# Mutating an antibody Fv against a bacterial DUF3828 domain-containing protein

Target, a bacterial DUF3828 domain-containing protein: MQTPESVVKDLYKHHDQDQSPFFQTRSRASVDTYFVRKLADLIWKDVVSHQDEVGAIGADPLYNAQDTDIKNRSFGKAAIQNGLATVTVSFENFGEKQKVQFLLRQEKERWKIENIKYADGSSLMGWLTAN

Starting Fv, numbered sequentially along each chain: VH: EVQLVESGGGLIQPGGSLRLSCAASGLTLKNFSMHWVRQAPGKGLEWVSVLLLLGKTGYADSVKGRFTISRNNSKNTLYLQMNSLRAEDTAIYYCARTLFGAFASWGQGTLVTVSS VL: DIQMTQSPSSVSASVGDRVTITCRASQGISTYLAWYQQKPGKAPQLLIYAASKLQSGVPPRFSGSGSGTDFTLTITSLQPEDFASYYCQQQYSKIGTTFGGGTKVEIK

Folding the sequences together gives this model.
């Protein structure tokens, strides 16, 4: 049975193997696997619009970083309220404790990521919609 | 204790190909943006290529279409495949690792000489 | 591409002198600028990042300043080991980062 935590864990597993949707060579279907339609559309638009330059995703969106030395990564239990699941991922990057918060909703009976929120107050949706 | 060691340079005729390697120790290459920078004899530094964190690549106009940057994660090694070499590609080639946007670690360089 | 104009191209100085090197970007680059030192036959070494932050192990006689388009590297009391070439680099572009033409600091 798919859980919100399992979606997030699977995304990190593939990401750490250079196989997540955030790598340039991934298909739109790969994006649709993890993200709700609204966020998937924005991610894909950014990828196809910025082939030869850095787009709106200017840092690693799973670690909110441009350089990584990741240790002690753990996944929190989902907290579900009004159909919104929140999963917190905790890790150290260069010895500093970090948290990344995933917001998920069901889309066609599957949990999918609606946004990724960072401790500095920014978010993946925010990066992709900023003008 | 970070070390970057380039190899694969040498003498080659115009139109030839070489593959440069940059073996890393003390860091995991895929966690950083990695660059190639070259320096022609007696000249300044010229940026050549980048492999960004999420796999996007970039090239200087002078090498675009001829050079390919890549990485083998299991060998922790960065590569520069150089095809259709020209005399103006003669240079010492350095690999460099980005930390906080700057090139904080450099290899010792490997010399590529392109001449008839 | 962002062009970096570095001056002077060379300077003759004595131990103890104050040396100032300037770098100008063809467009605003905020504080995304680094300085490198290169001794003959050696790879470059990072001195300053983010325009003004000293890399670990760099002596405090080195300082960087500036933002936008105009940047300065200052050596406040030149030492024998400081005779080298110096390069600025814009860090604004993640693809297509560029270097200044270099400044050779020579013994007078």
């Amino acid at each position: 049975m798919q859980t919100p935590e399992s979606v997030v864990k699977d995304l990190y597993k593939h990401h750490d193997q250079d196989q997540s949707p955030f790598f340039q060579t991934r298909s739109r279907a790969s994006v649709d696997t993890y993200f709700v339609r609204k966020l998937a559309d924005l991610i894909w638009k950014d990828v196809v619009s910025h082939q030869d330059e850095v787009g709106a995703i200017g840092a690693d969106p799973l670690y909110n970083a441009q350089d990584t030395d990741i240790k002690n990564r753990s996944f929190g239990k989902a907290a579900i309220q009004n159909g919104l699941a929140t999963v917190t991922v905790s890790f150290e990057n260069f010895g500093e404790k970090q948290k990344v918060q995933f917001l998920l909703r069901q889309e066609k009976e599957r949990w999918k990521i609606e946004n990724i929120k960072y401790a500095d107050g920014s978010s993946l949706m925010g990066w992709l919609t900023a003008n | 204790e970070v070390q970057l060691v380039e190899s694969g340079g040498g003498l080659i005729q115009p139109g030839g190909s070489l593959r440069l390697s940059c073996a890393a120790s003390g860091l995991t290459l895929k966690n950083f943006s990695m660059h190639w920078v070259r320096q022609a004899p007696g000249k300044g530094l010229e940026w050549v290529s980048v492999l960004l964190l999420l796999g996007k690549t970039g090239y200087a106009d002078s090498v675009k279409g001829r050079f390919t940057i890549s990485r083998n994660n299991s060998k922790n090694t960065l590569y520069l495949q150089m095809n259709s070499l020209r005399a103006e590609d003669t240079a010492i080639y350095y690999c460099a690792r980005t930390l906080f946007g700057a090139f904080a670690s450099w290899g010792q360089g490997t010399l590529v000489t392109v001449s008839s | 591409d962002i062009q970096m104009t570095q001056s002077p191209s060379s300077v003759s100085a004595s131990v103890g002198d104050r040396v100032t090197i300037t770098c100008r970007a063809s467009q605003g680059i905020s504080t995304y600028l680094a300085w490198y030192q290169q001794k003959p036959g050696k790879a470059p070494q990072l001195l300053i990042y983010a325009a003004s932050k000293l890399q670990s192990g760099v002596p405090p006689r080195f300082s960087g300043s500036g933002s936008g388009t105009d940047f300065t590297l200052t050596i406040t009391s030149l030492q024998p080991e400081d005779f080298a070439s110096y390069y600025c680099q814009q860090q604004y572009s993640k693809i297509g980062t560029t270097f200044g033409g270099g400044t050779k600091v020579e013994i007078k």

Every structure and effect described here comes from computational prediction, with nothing measured experimentally.

## Heavy-chain p.Phe32Asn and light-chain p.Ile95Arg

The first candidate, heavy-chain p.Phe32Asn with light-chain p.Ile95Arg, leaves predicted affinity about unchanged. In CDR-H1, Phe32 rests against target Asp67 and Phe94, whereas the smaller Asn hardly reaches the surface. Arg95 in CDR-L3 gains a salt bridge to target Glu53, but heavy-chain Arg71 loses one to target Asp18. Gains and losses may cancel, and the starting sequence remains the working design.

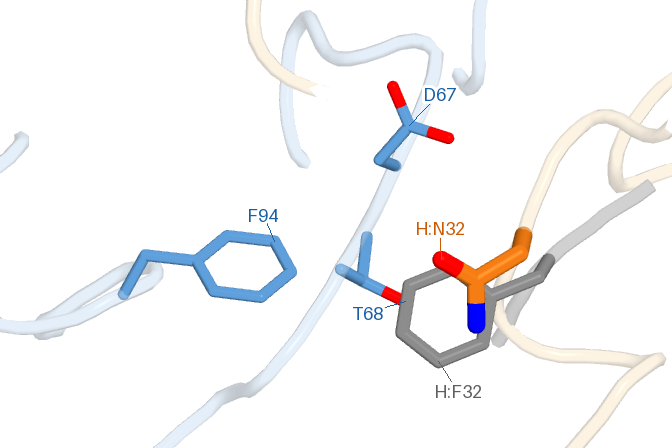
Heavy-chain p.Phe32Asn beside target Asp67, Thr68 and Phe94, with the old side chain gray, the new one orange and the target blue. Each close-up shows one of several predicted models, with close polar atoms joined by dashes; the discussion ignores those that don't recur across predictions.

## Heavy-chain p.Phe32Asn, p.Leu99Tyr and p.Phe100Trp

Combining heavy-chain p.Phe32Asn, p.Leu99Tyr and p.Phe100Trp makes predicted affinity fall. In CDR-H3, Trp100 spreads over target Asn93, Phe94, Glu96 and Gln98, but the backbone hydrogen bond from this position to target Asp67 disappears. Asn32 and Tyr99 also give up packing against that aspartate, so the larger rings may be gaining surface at its expense.

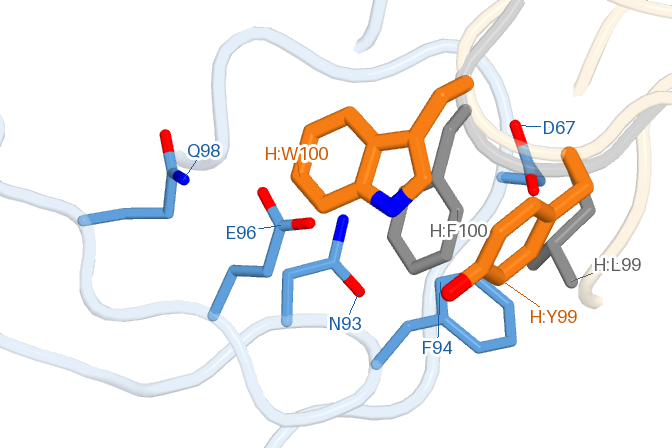
Heavy-chain p.Leu99Tyr and p.Phe100Trp near target Asp67, Asn93, Phe94, Glu96 and Gln98, with the old binder superposed on the new pose.

## Heavy-chain p.Ser33Arg, p.Leu54Ile and p.Gly58Lys

With heavy-chain p.Ser33Arg, p.Leu54Ile and p.Gly58Lys, predicted affinity rises sharply. Ser33 in CDR-H1 only grazes target Asp67; the long, positive Arg forms a salt bridge and a backbone hydrogen bond with it while lying against target Gln66. In CDR-H2, Ile54 keeps target Phe23 and Asp60 and trades Phe22 for Ile57, and Lys58 reaches target Val54, which glycine did not. The credit cannot be divided, and all three mutations enter the working design.

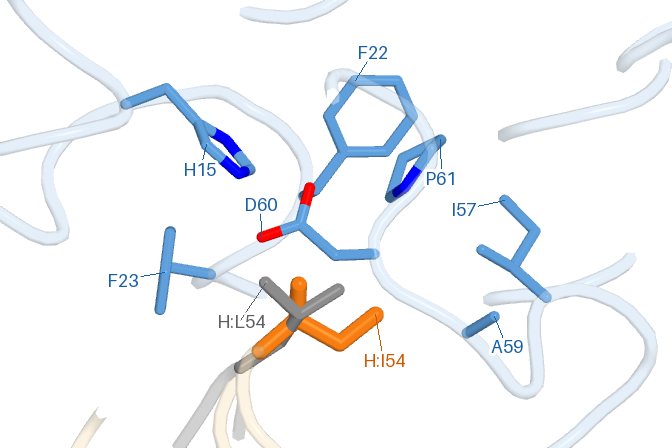
Heavy-chain p.Leu54Ile among target residues including Phe22, Phe23, Ile57 and Asp60.

## Heavy-chain p.Lys30Ala and p.Arg33Ala

Heavy-chain p.Lys30Ala and p.Arg33Ala are together predicted to destabilize the complex severely. In the working design, Lys30 hydrogen-bonds to the backbone of target Asp16 and pairs with Asp18, while Arg33 pairs with target Asp67. Alanine removes both salt bridges, leaving Ala33 a backbone bond to target Gln66. Positive charge in CDR-H1 looks important, though either position could dominate.

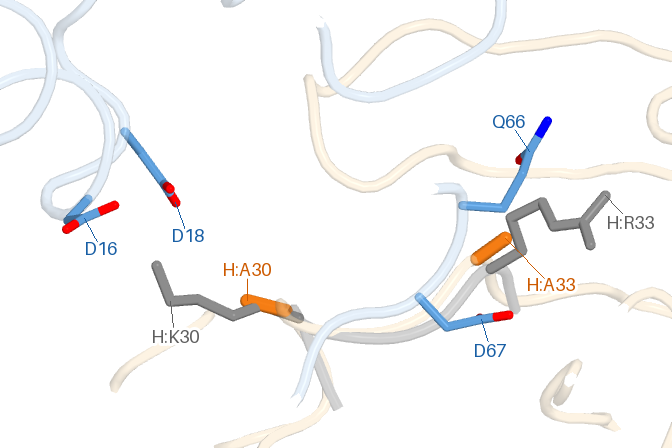
Heavy-chain p.Lys30Ala and p.Arg33Ala with target Asp16, Asp18, Gln66 and Asp67.

## Heavy-chain p.Leu52Phe, p.Thr98Leu and p.Leu99Ile

The candidate carrying heavy-chain p.Leu52Phe, p.Thr98Leu and p.Leu99Ile ranks lower. Leu52 in CDR-H2 fits against target Val54 and Gly58, but the rigid Phe ring keeps only Val54. Contacts at the two CDR-H3 positions change little. Heavy-chain Arg33 loses its backbone bond to target Asp67, and heavy-chain Lys58 leaves target Val54, suggesting a disturbed fit nearby.

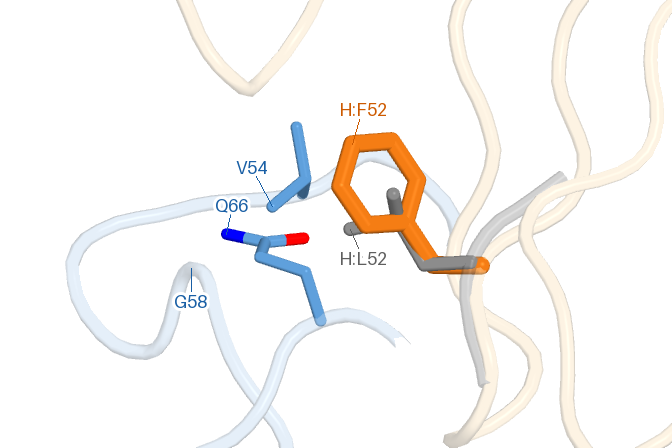
Heavy-chain p.Leu52Phe next to target Val54, Gly58 and Gln66.

## Heavy-chain p.Ile54Leu and p.Phe100Leu

The modelled interface deteriorates markedly under heavy-chain p.Ile54Leu and p.Phe100Leu. Leu54 exchanges target Ile57 for Phe22, and heavy-chain Leu52 slips off target Gly58. The smaller Leu100 loses the contact Phe100 made with target Phe94. Either the shifted CDR-H2 packing or the missing ring could be responsible.

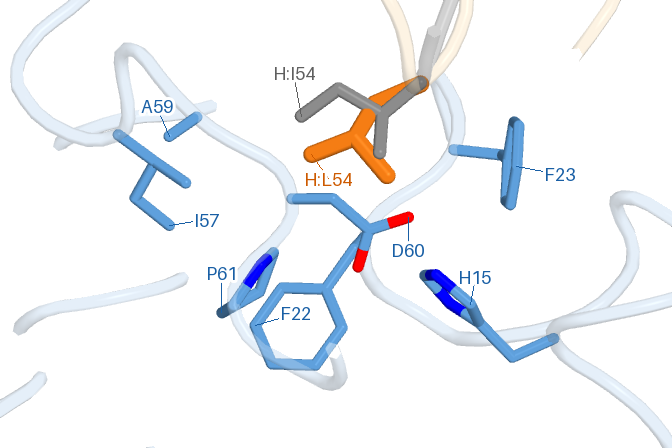
Heavy-chain p.Ile54Leu with target Phe22, Phe23, Ile57, Asp60 and their neighbors.

## Heavy-chain p.Lys56Arg and light-chain p.Ile95Val

Predicted affinity holds roughly steady with heavy-chain p.Lys56Arg and light-chain p.Ile95Val. Arg56 in CDR-H2 finds a salt bridge to target Asp46 but gives up the lysine's bond to the backbone of target Gln51, apparently an even trade. Val95 touches target Val54 just as Ile did. Neither mutation is kept.

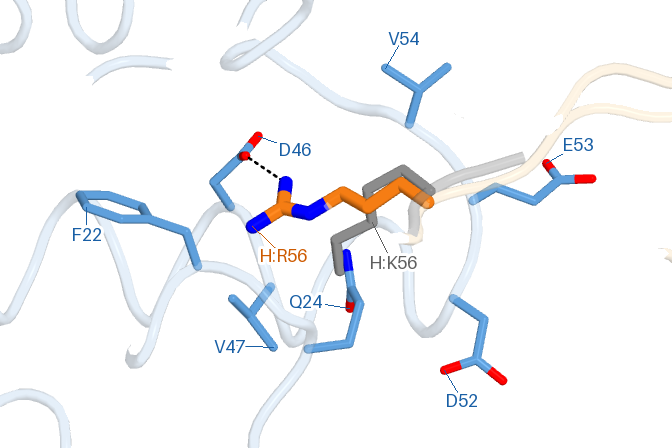
Heavy-chain p.Lys56Arg near target residues including Asp46, Asp52, Glu53 and Val54.

## Heavy-chain p.Lys30Arg and p.Leu53Phe

Predicted affinity is higher with heavy-chain p.Lys30Arg and p.Leu53Phe. Arg30 preserves the salt bridge to target Asp18, leans on Asp16 and moves its hydrogen bond to the backbone of His15. In CDR-H2, Phe53 leaves target Asp67 and Thr68 to cover Val54 and Ile57 through Ala59, while heavy-chain Leu52 and Thr57 lose contacts with that loop. Either mutation may drive the gain, and both join the working design.

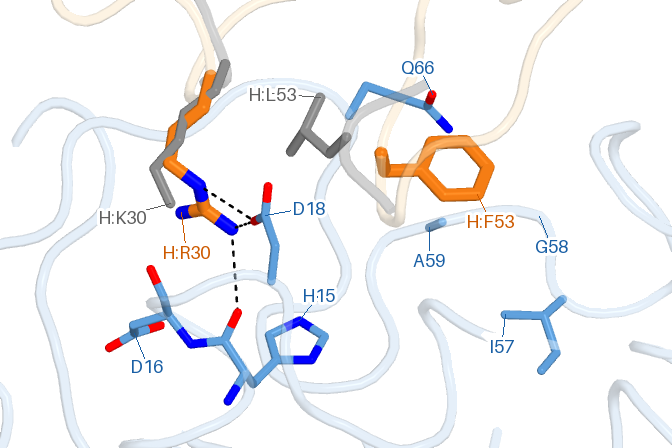
Heavy-chain p.Lys30Arg and p.Leu53Phe with target His15, Asp16, Asp18, Ile57, Gly58, Ala59 and Gln66.

## Heavy-chain p.Phe53Thr and p.Gly101Asn

Adding heavy-chain p.Phe53Thr and p.Gly101Asn improves the modelled interface. Thr53 only brushes the target, yet with the ring gone, heavy-chain Leu52 regains target Val54 and Gly58, and heavy-chain Thr57 recovers its main-chain bond to target Val54. A small residue may let its neighbors settle. Position 101 in CDR-H3 has no steady contact before or after, so contacts cannot explain any contribution from it. Both mutations are carried forward.

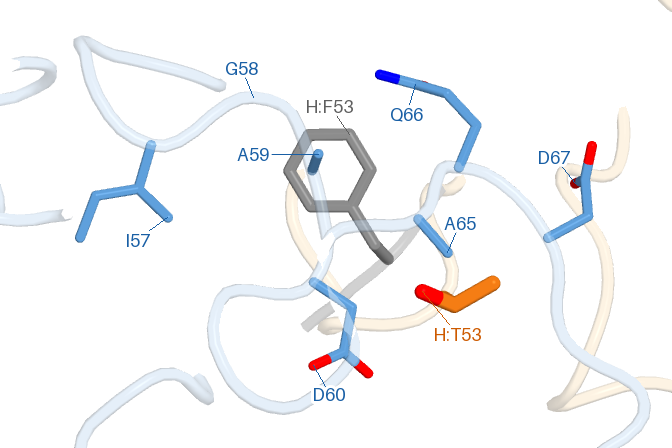
Heavy-chain p.Phe53Thr facing target Ile57 through Asp60 and Ala65 through Asp67.

## Heavy-chain p.Thr53Leu and p.Ile54Leu

Restoring the original leucines through heavy-chain p.Thr53Leu and p.Ile54Leu makes predicted affinity fall steeply. Leu53 now meets target Gln66 and Asp67, and Leu54 adds target Phe22, but heavy-chain Leu52 again loses target Gly58. Leucine branches one carbon farther from the backbone than Thr or Ile, and that shape may seat the loop less well despite the extra contacts.

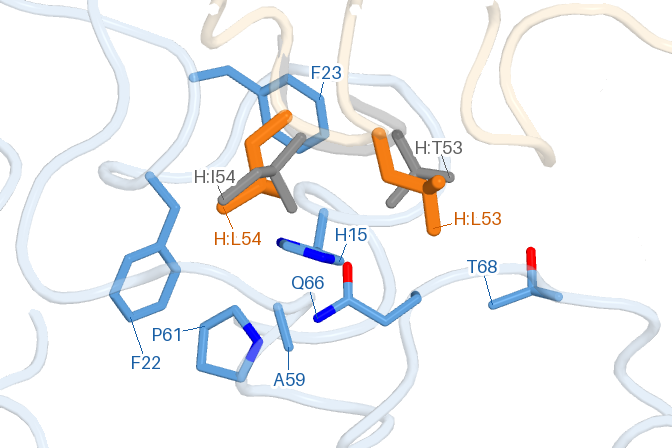
Heavy-chain p.Thr53Leu and p.Ile54Leu among target residues including Phe22, Phe23, Gln66 and Thr68.

## Heavy-chain p.Arg30Lys and p.Asn31Ser

Heavy-chain p.Arg30Lys with p.Asn31Ser ranks about level with the working design, which stays as it is. Lys30 still pairs with target Asp18, so either basic residue seems adequate. Ser31 in CDR-H1 loses the asparagine's side-chain bond to target Thr68 but retains the main-chain bonds, which may be the ones that matter.

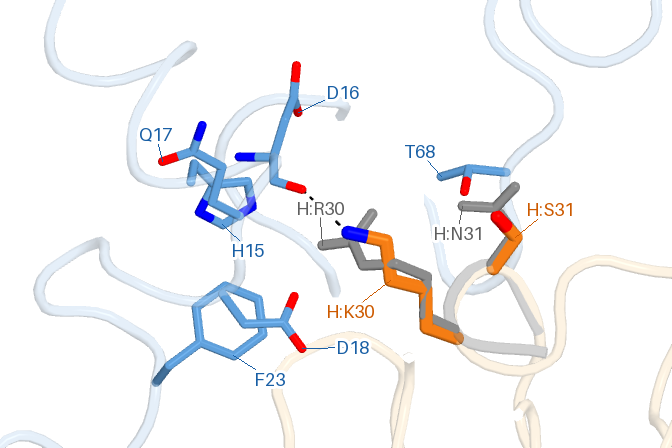
Heavy-chain p.Arg30Lys and p.Asn31Ser near target His15 through Asp18, Phe23 and Thr68.

## Heavy-chain p.Ile54Met and p.Thr57Lys

Predicted affinity is lower after heavy-chain p.Ile54Met and p.Thr57Lys. The flexible Met54 extends to target His15 and Pro61 while keeping Phe23 and Asp60. Lys57 in CDR-H2 retains main-chain pairing with target Asp52 and Val54, but lacks the threonine hydroxyl that bonded to the Asp52 backbone. Losing that bond, or losing β-branching at both positions, could account for the decline.

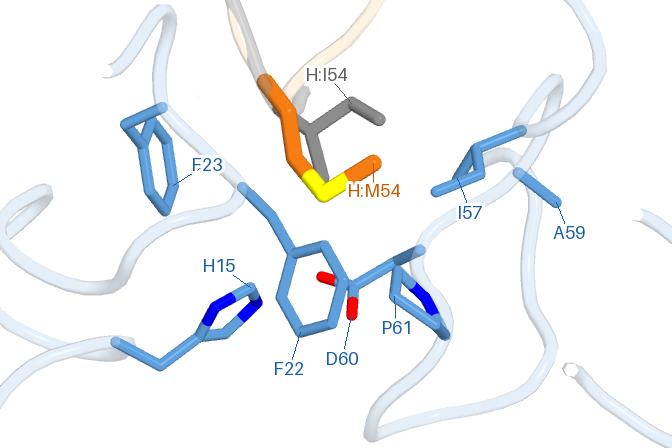
Heavy-chain p.Ile54Met with target residues including His15, Phe23, Asp60 and Pro61.

## Heavy-chain p.Asn31Gln and p.Ile54Leu

The pairing of heavy-chain p.Asn31Gln and p.Ile54Leu ranks far lower. The longer Gln31 keeps only part of the hydrogen bonding to target Thr68, Leu54 adds target His15, and light-chain Lys94 leaves target Gln66. These modest changes hardly explain so large a drop. Still, p.Ile54Leu has now accompanied large losses with three different partners, which points to isoleucine's shape without isolating it.

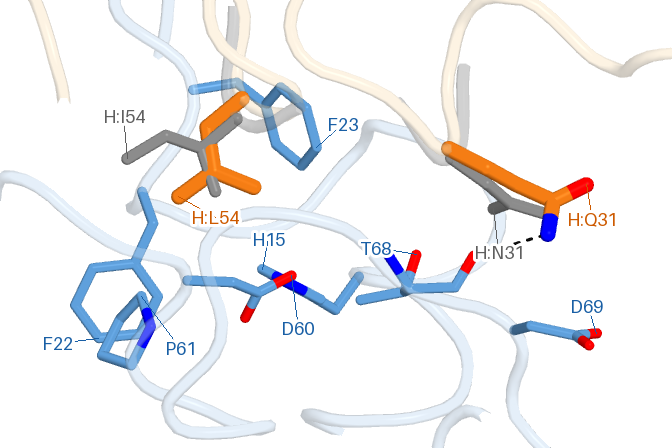
Heavy-chain p.Asn31Gln and p.Ile54Leu near target residues including His15, Phe23, Asp60 and Thr68.

## Heavy-chain p.Tyr59Asp and p.Leu99Phe

Heavy-chain p.Tyr59Asp plus p.Leu99Phe is predicted to destabilize the complex. Tyr59 in CDR-H2 merely skims target Glu53, and Asp puts a negative charge beside that carboxylate, a likely source of repulsion. Heavy-chain Thr57 also loses its side-chain bond to target Asp52. Phe99 contacts target Phe94 as Leu did, finding no new partner.

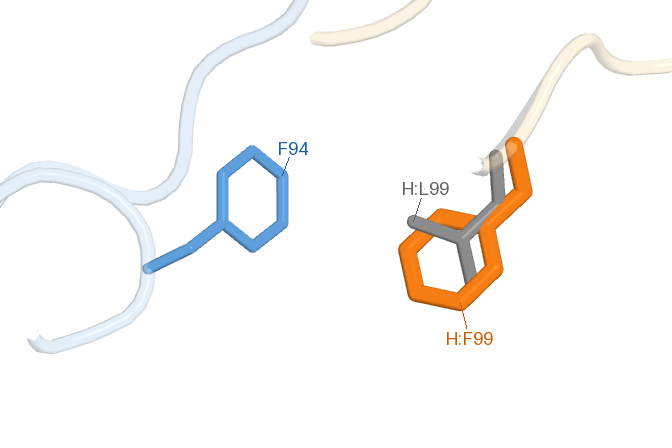
Heavy-chain p.Leu99Phe beside target Phe94.

## Heavy-chain p.Arg33His and p.Gly55Leu

With heavy-chain p.Arg33His and p.Gly55Leu, the modelled interface deteriorates greatly. His33, shorter and mostly neutral, stays against target Gln66 but loses the salt bridge and hydrogen bond to Asp67. Leu55 gains contact with target Phe23 and Gln24, though replacing glycine may strain the CDR-H2 turn. Heavy-chain Lys58 and light-chain Lys94 also lose their packing.

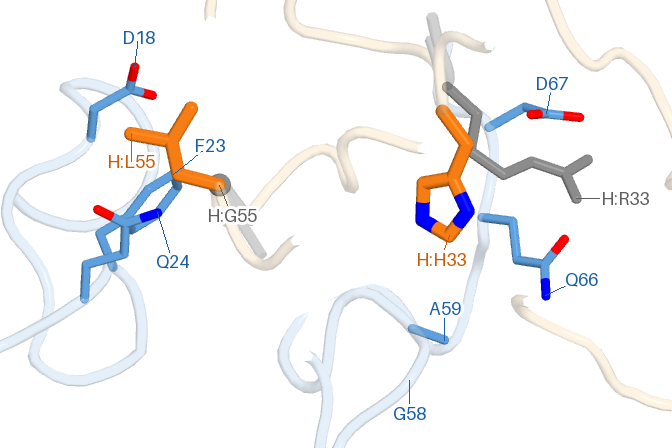
Heavy-chain p.Arg33His and p.Gly55Leu with target residues including Phe23, Gln24, Gln66 and Asp67.

## The resulting design and what the target favors

The best design is the ninth candidate, carrying heavy-chain p.Lys30Arg, p.Ser33Arg, p.Leu53Thr, p.Leu54Ile, p.Gly58Lys and p.Gly101Asn. It ranks far higher than the start, and its interface is predicted with confidence.

Final sequence: VH: EVQLVESGGGLIQPGGSLRLSCAASGLTLRNFRMHWVRQAPGKGLEWVSVLLTIGKTKYADSVKGRFTISRNNSKNTLYLQMNSLRAEDTAIYYCARTLFNAFASWGQGTLVTVSS VL: DIQMTQSPSSVSASVGDRVTITCRASQGISTYLAWYQQKPGKAPQLLIYAASKLQSGVPPRFSGSGSGTDFTLTITSLQPEDFASYYCQQQYSKIGTTFGGGTKVEIK

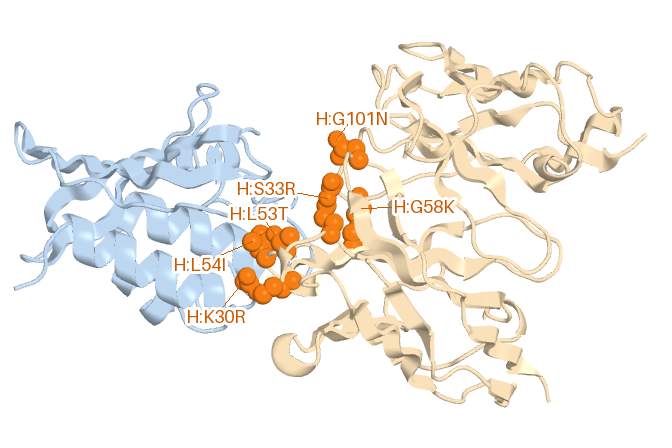
The whole final complex, with the target pale blue, the binder pale orange and side chains that differ from the start as orange spheres.

The predictions favor long, positive side chains facing the target's aspartates: heavy-chain Arg33 for Asp67, and Arg or Lys at heavy-chain 30 for Asp18, which also engages heavy-chain framework residues Arg71 and Asn73. Asn or Ser at heavy-chain 31 supplies backbone bonds to target Thr68.

In CDR-H2, shape appears to count for more than size. The favored heavy-chain arrangement has Leu52 against target Val54 and Gly58, a small Thr53, β-branched Ile54 against target Phe23 and Asp60, and Thr57 bonded to the backbone of target Asp52 and Val54. Heavy-chain Lys56 and Lys58 and light-chain Ile95 surround target Val54, while heavy-chain Phe32 and Leu99 cover target Phe94.

Although mutations were always tested in combination, the predictions argue against removing the charge at heavy-chain 33, placing Leu or Met at 54, replacing Leu99 or Phe100, adding bulk at 52 or 55, and bringing an acidic side chain near target Glu53.